# Substitutions in a minibinder against ferrous iron transport protein A

The target, ferrous iron transport protein A from a Nitrososphaeria archaeon: MVERSMDYDAGSKPLNVYPLSIIEEGKTVKIVKIVGGRGLVRRLYEIGLLPGAEIQVLRNSKHGPVIIRNSLSGTFSLGFGVAKKIMVEVMQ

The starting 66-residue minibinder: DNEEEEMVREALEMLFKIIYEETGGDERKAWKEFDRMMKKNKSYVTPEARKIYLKMKKEFKKKGII

Modelled complex:
Amino acid sequence: MVERSMDYDAGSKPLNVYPLSIIEEGKTVKIVKIVGGRGLVRRLYEIGLLPGAEIQVLRNSKHGPVIIRNSLSGTFSLGFGVAKKIMVEVMQ
Amino acid sequence: DNEEEEMVREALEMLFKIIYEETGGDERKAWKEFDRMMKKNKSYVTPEARKIYLKMKKEFKKKGII
Repeated sequence: MVERSMDYDAGSKPLNVYPLSIIEEGKTVKIVKIVGGRGLVRRLYEIGLLPGAEIQVLRNSKHGPVIIRNSLSGTFSLGFGVAKKIMVEVMQ
Repeated sequence: DNEEEEMVREALEMLFKIIYEETGGDERKAWKEFDRMMKKNKSYVTPEARKIYLKMKKEFKKKGII
């Protein structure tokens, strides 16, 4: 069986991935990866923040945490340092 | 607040570093891709991130990268 790869060989799409900490409130994004140690990754996975998850940024002001909603697991408050390690892609 | 600006800057620098690695260490190509991403999705990023990106653009121009 010859497997044809549709992944990233040729004609790769441009990067479209951003730290969650810079996403404007009201936007919906999809988690692509978490940049961090295993402890951080596990903790975020436990609350449903894993690759493929769709999240909405409910609040992201310069004077507070990033508030997000995951439709499956609820609403969470993330410190900026944690949010910057969650890489997301724009939905559209 | 300088602390907040530093945190936003760190996030953007982390993004640039990821792009830089994806280009095989080509700084001009990395800037071109970073610049495209920041311009394409203006409405998705906070005003603070936009402000810091513009500062980074000035710095890259001074270094002759762009």

The site combined a target loop around Y18, P19 and I22 with strand residues such as V29 and the helical residues F80 and K84. The binder's first helix lay against target P19 and F80, its second met target L15, N16 and Y18, and the following loop ran alongside target I22 and E24. All structures and binding effects described here were computed, not measured.

## E33R + V45Y

The E33R + V45Y design ranked worse than the starting sequence. Binder position 33 lost its faint contact with target P14 and L15. Binder V45 had rested on target I22, whereas the tyrosine hydrogen-bonded to the backbone of target Y45 and E46 in a different pose. The ring may have been too large for the original site, though neither substitution was tested alone.

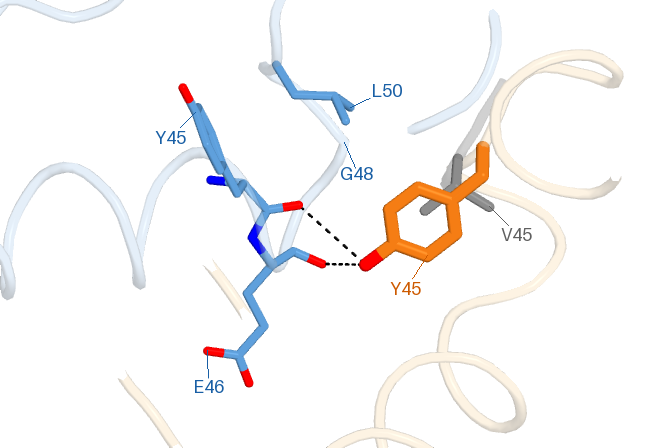
V45Y near target Y45, E46, G48 and L50, with the old binder overlaid on the new pose (old side chain gray, new orange, target residues blue). Throughout, dashed lines are the polar contacts of just the one model drawn; only those that persist from model to model count as bonds in the text.

## E4V

Predicted affinity fell with E4V. The first-helix glutamate had lain against target K62, while valine met target V17 and E89 in a changed pose. A hydrophobic, beta-branched side chain may suit this helix poorly or encourage another docking arrangement.

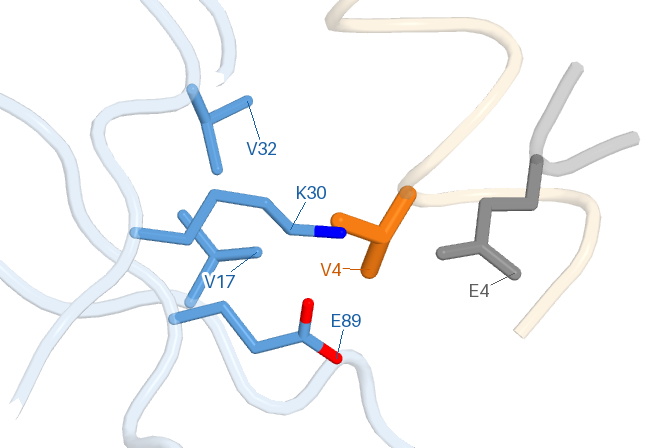
E4V near target V17 and E89, with the old binder overlaid on the new pose.

## E10W + Y44T

E10W + Y44T ranked far worse, and no reliable complex emerged. Tryptophan could not keep binder E10's salt bridge to target K84, and threonine lacked the ring that binder Y44 laid across target K27, V29 and V90. Either loss could have been responsible.

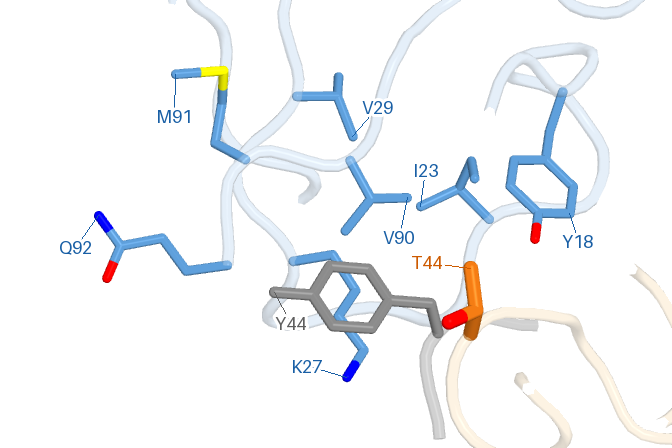
Y44T with target K27, V29 and V90.

## E4I

E4I underperformed in silico. The binder shifted, and position 4 traded target K62 for a glancing contact with target E89. Isoleucine is hydrophobic and beta-branched like valine, suggesting a shared cause.

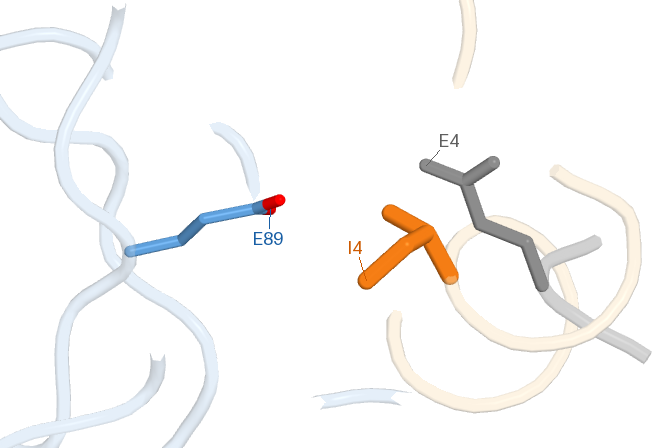
E4I near target E89, with the old binder overlaid on the new pose.

## M7N + A11I

M7N + A11I was predicted to impair binding severely, leaving the binder's placement uncertain. Both first-helix residues had touched target F80, and A11 also sat against target P19. Isoleucine may have crowded that space, or asparagine may have weakened the helix.

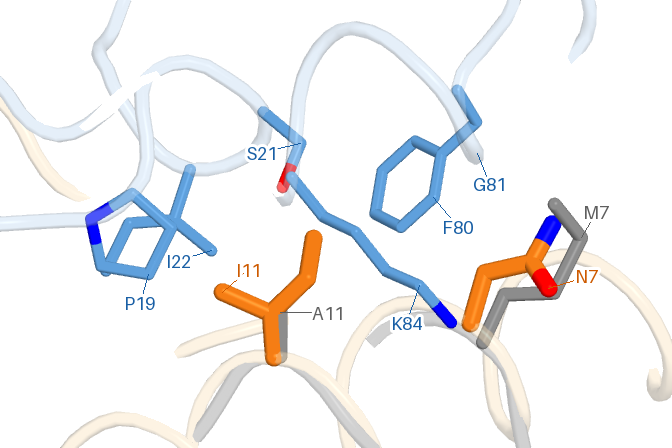
M7N + A11I overlaid on the earlier pose, near target P19, F80 and K84.

## E33D + Y44I

Predicted affinity fell sharply with E33D + Y44I, and the complex could not be modelled confidently. Binder E33 had only grazed target P14 and L15, so losing the tyrosine's broad contact with the target strands seems the likelier cause.

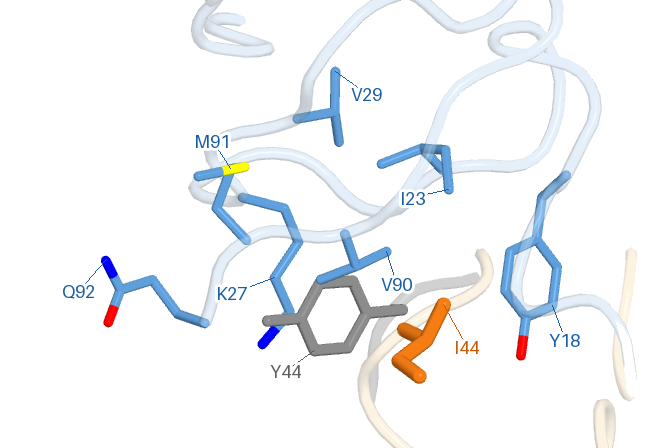
Y44I with target K27, V29 and V90.

## M37Q

M37Q ranked better and became the parent sequence, the basis for subsequent designs. Like methionine, this second-helix glutamine lay against target L15, N16 and Y18, with its backbone hydrogen-bonded to Y18. An amide might suit this partly polar loop, but the unchanged contacts do not explain the gain.

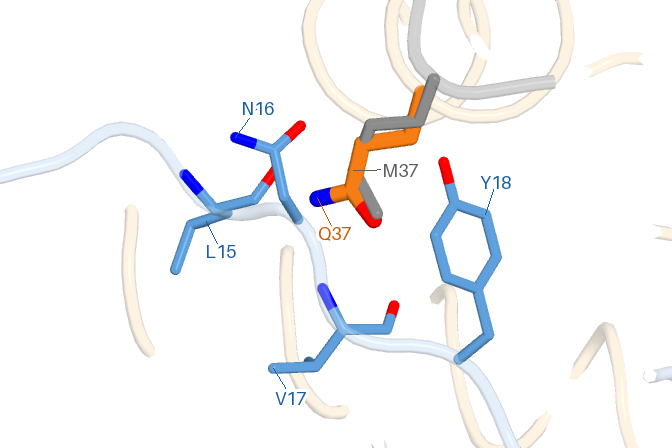
M37Q beside target L15, N16, V17 and Y18.

## M14I + N41I

M14I + N41I underperformed the parent sequence by a wide margin in silico. Binder I14 kept target K84 and added M87, but I41 could not form asparagine's hydrogen bond to target Y18 and lost touch with target V90. Binder Q37's backbone bond to target Y18 also disappeared. A new bond from binder K40 to target N16 apparently did not compensate.

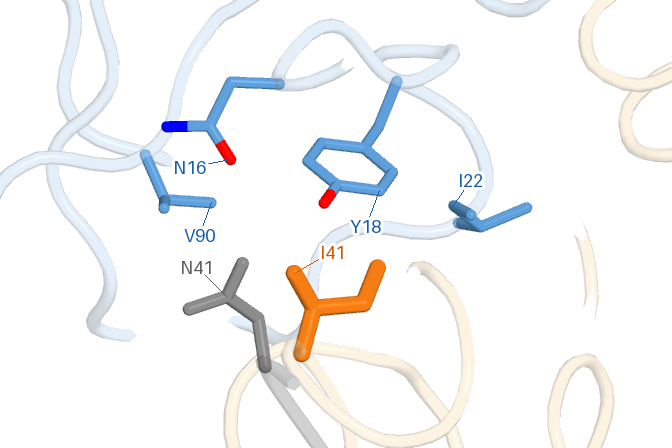
N41I among target N16, Y18, I22 and V90.

## I18V + Y44Q

I18V + Y44Q was predicted to be harmful. Binder V18 still reached target M87. Binder Q44 retained the backbone bond to target E24 and contact with V90, but lost target K27, V29 and a bond to the M91 backbone. This again suggested that the aromatic ring mattered.

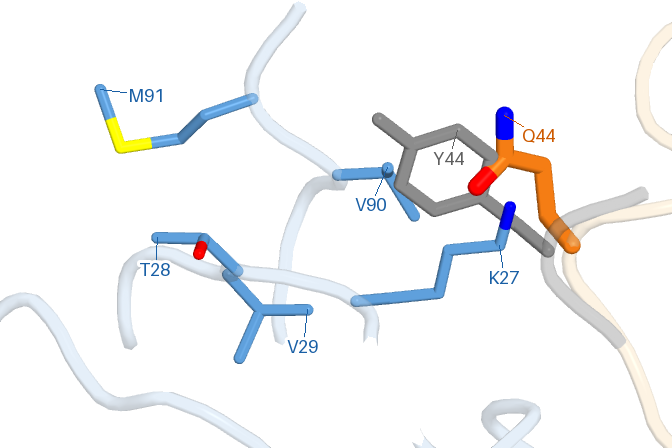
Y44Q with target K27, V29, V90 and M91.

## E22Y + P47H

Predicted affinity rose with E22Y + P47H, and both were carried forward. In the first helix, binder E22 had leaned on target L15, whereas tyrosine hydrogen-bonded to the backbone of target S12. Binder position 47 only brushed target E24 before and after, making tyrosine's longer reach the more plausible, though unproven, explanation.

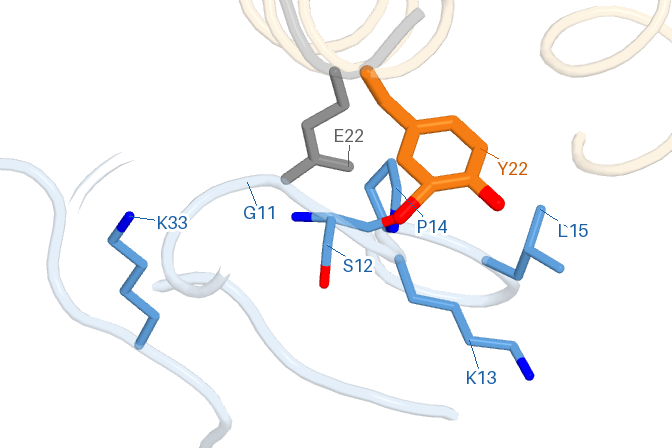
E22Y beside target S12, K13, P14 and L15.

## M7L + L15F

The M7L + L15F design ranked worse. Binder L7 stayed on target F80, while F15 spread beyond target P19 to V17, Y18 and M87. Meanwhile, binder A11 lost target P19, and binder Q37 lost target N16 and its bond to the V17 backbone. The larger ring may have gained its contacts by displacing others.

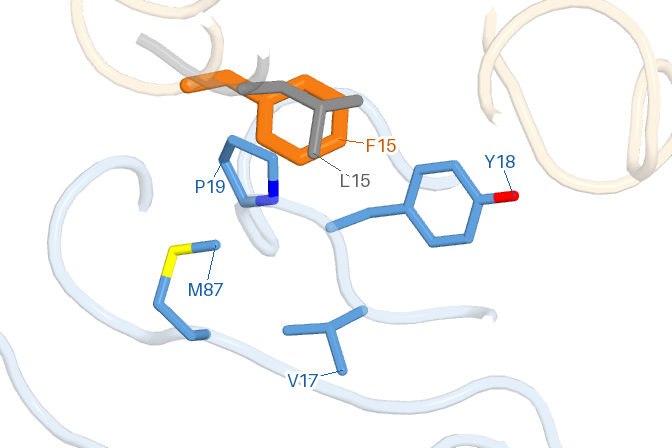
L15F against target V17, Y18, P19 and M87.

## E4D

E4D was predicted to be harmless but offered no advantage, so the parent sequence stayed. The shorter acid exchanged contact with target K62 for a hydrogen bond to target H63, while binder E48 settled against K62, apparently an even trade.

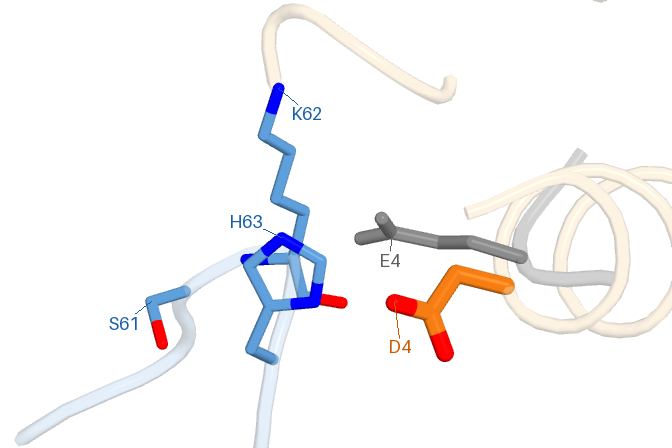
E4D near target S61, K62 and H63.

## Q37W + K40Y

With Q37W + K40Y, predicted affinity dropped steeply. Binder W37 bonded to the backbone of target L15 and V17 and reached I22, but gave up contact with target N16 and the hydrogen bond to Y18. Binder position 40 went from skimming target N16 to resting on P14. These bulky rings may have disturbed how the second helix met the target loop.

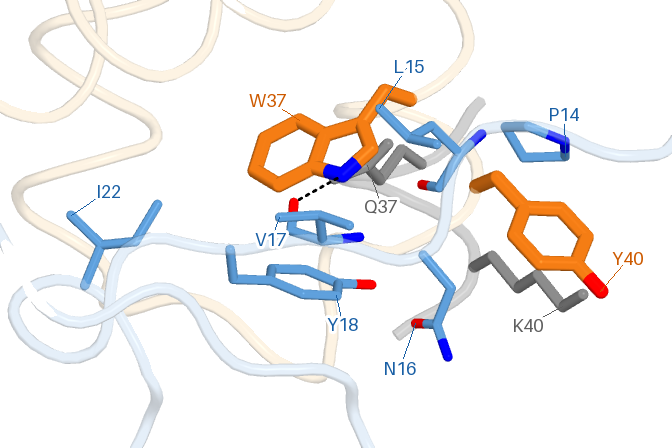
Q37W + K40Y with target P14, L15, V17, Y18 and I22.

## M7K + V45L

M7K + V45L outperformed the parent sequence in silico and replaced it. Binder K7 kept target F80, binder L45 kept target Y18 and I22, and binder A11 gained target K84. Lysine's hydrocarbon stem can stand in for methionine, and leucine may have filled its space better than valine, but their contributions were not separated.

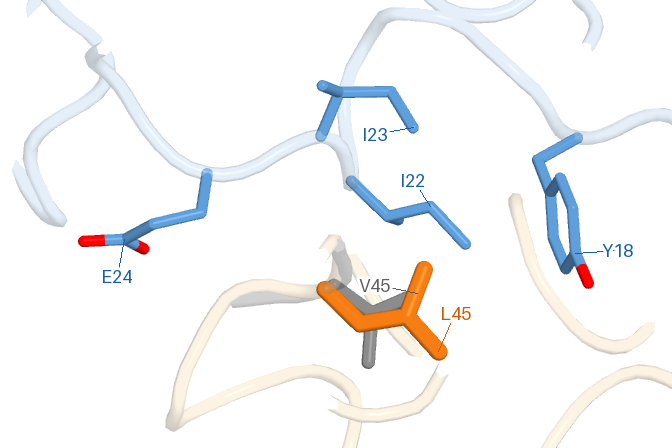
V45L beside target Y18 and I22.

## E4A + E48R

E4A + E48R ranked about the same and was not adopted. Binder A4 retained target K62 but lost H63. In the third helix, R48 made firmer contact with target K62 while bringing like charges together, effects that may have cancelled. Binder position 4 apparently did not require an acid.

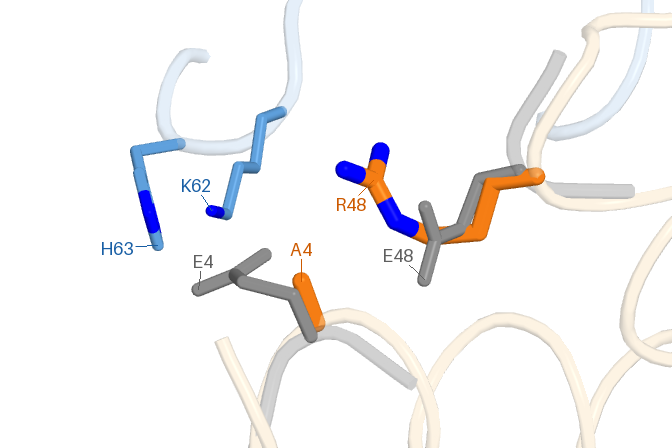
E4A + E48R near target K62 and H63.

## N41F + A49V

N41F + A49V was predicted to impair binding. Binder F41 touched target Y18, V90 and now Q92, but sacrificed the hydrogen bond to Y18. Binder V49 stayed on target I22, while binder V8 and A11 lost target F80. As with N41I, hydrophobic contact seemed a poor replacement for the polar bond.

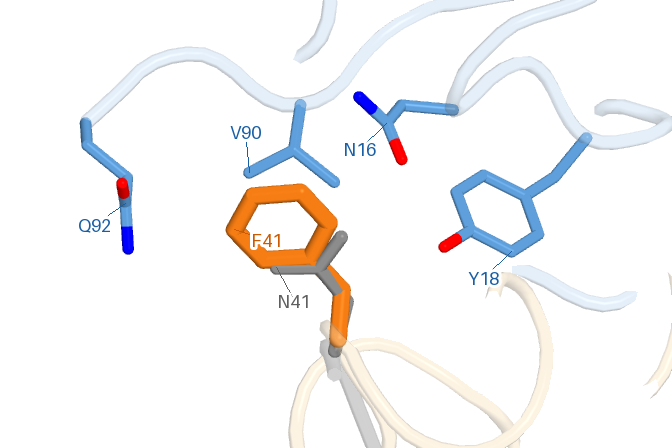
N41F among target Y18, V90 and Q92.

## Q37M

The reversion Q37M left predicted affinity essentially unchanged, and glutamine was retained. Methionine preserved the packing and the backbone bond to target Y18 but lost the bonds to the target N16 and V17 backbones. New bonds from binder Y22 and E33 to the backbones of target K13 and L15 may have compensated. Glutamine's earlier advantage thus seemed to depend on the surrounding sequence.

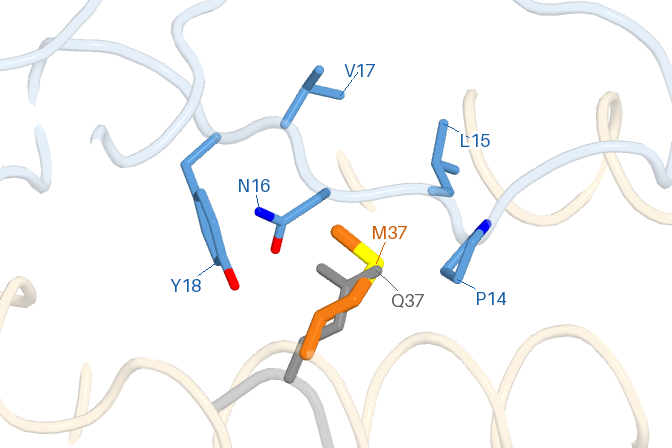
Q37M beside target L15, N16, V17 and Y18.

## The final design: M7K + E22Y + M37Q + V45L + P47H

The best design ranked far better than the starting sequence and had a confidently predicted interface.

Its sequence: DNEEEEKVREALEMLFKIIYEYTGGDERKAWKEFDRQMKKNKSYLTHEARKIYLKMKKEFKKKGII

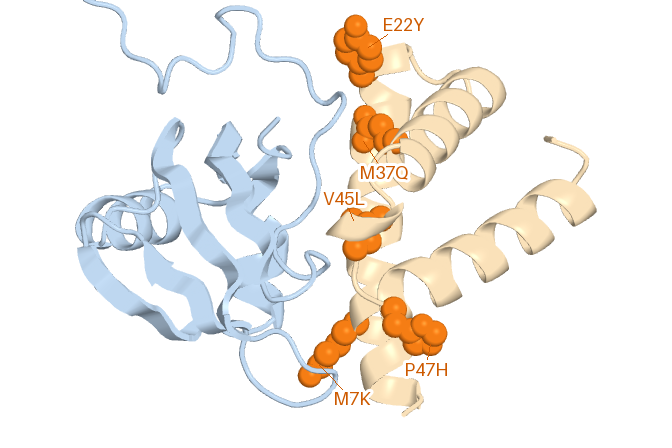
The final complex, with the target pale blue, the binder pale orange and the substituted side chains as orange spheres.

## What this target wants from a binder

The predictions favored hydrogen bonds around target Y18, flanked by close hydrophobic packing. In the binder, that meant asparagine at 41 and a flexible glutamine or methionine at 37. The binder loop did best with tyrosine at 44 across target K27, V29 and V90, leucine at 45 against target Y18 and I22, and backbone bonds from 44 and 46 to target E24 and I22.

Along the first helix, the favored design placed a long side chain at 7 on target F80, glutamate at 10 against target K84, a small alanine at 11 on target P19, and tyrosine at 22 on target K13, P14 and L15.

The clearest substitutions to avoid were valine and isoleucine at binder position 4. Designs also ranked worse when they replaced binder Y44, made 41 hydrophobic, enlarged 11, or put aromatic rings at 10, 15, 37 or 45, although those lessons came from paired substitutions. Overall, the predictions favored preserving the existing fit and its hydrogen bonds over adding bulk at the center of the interface.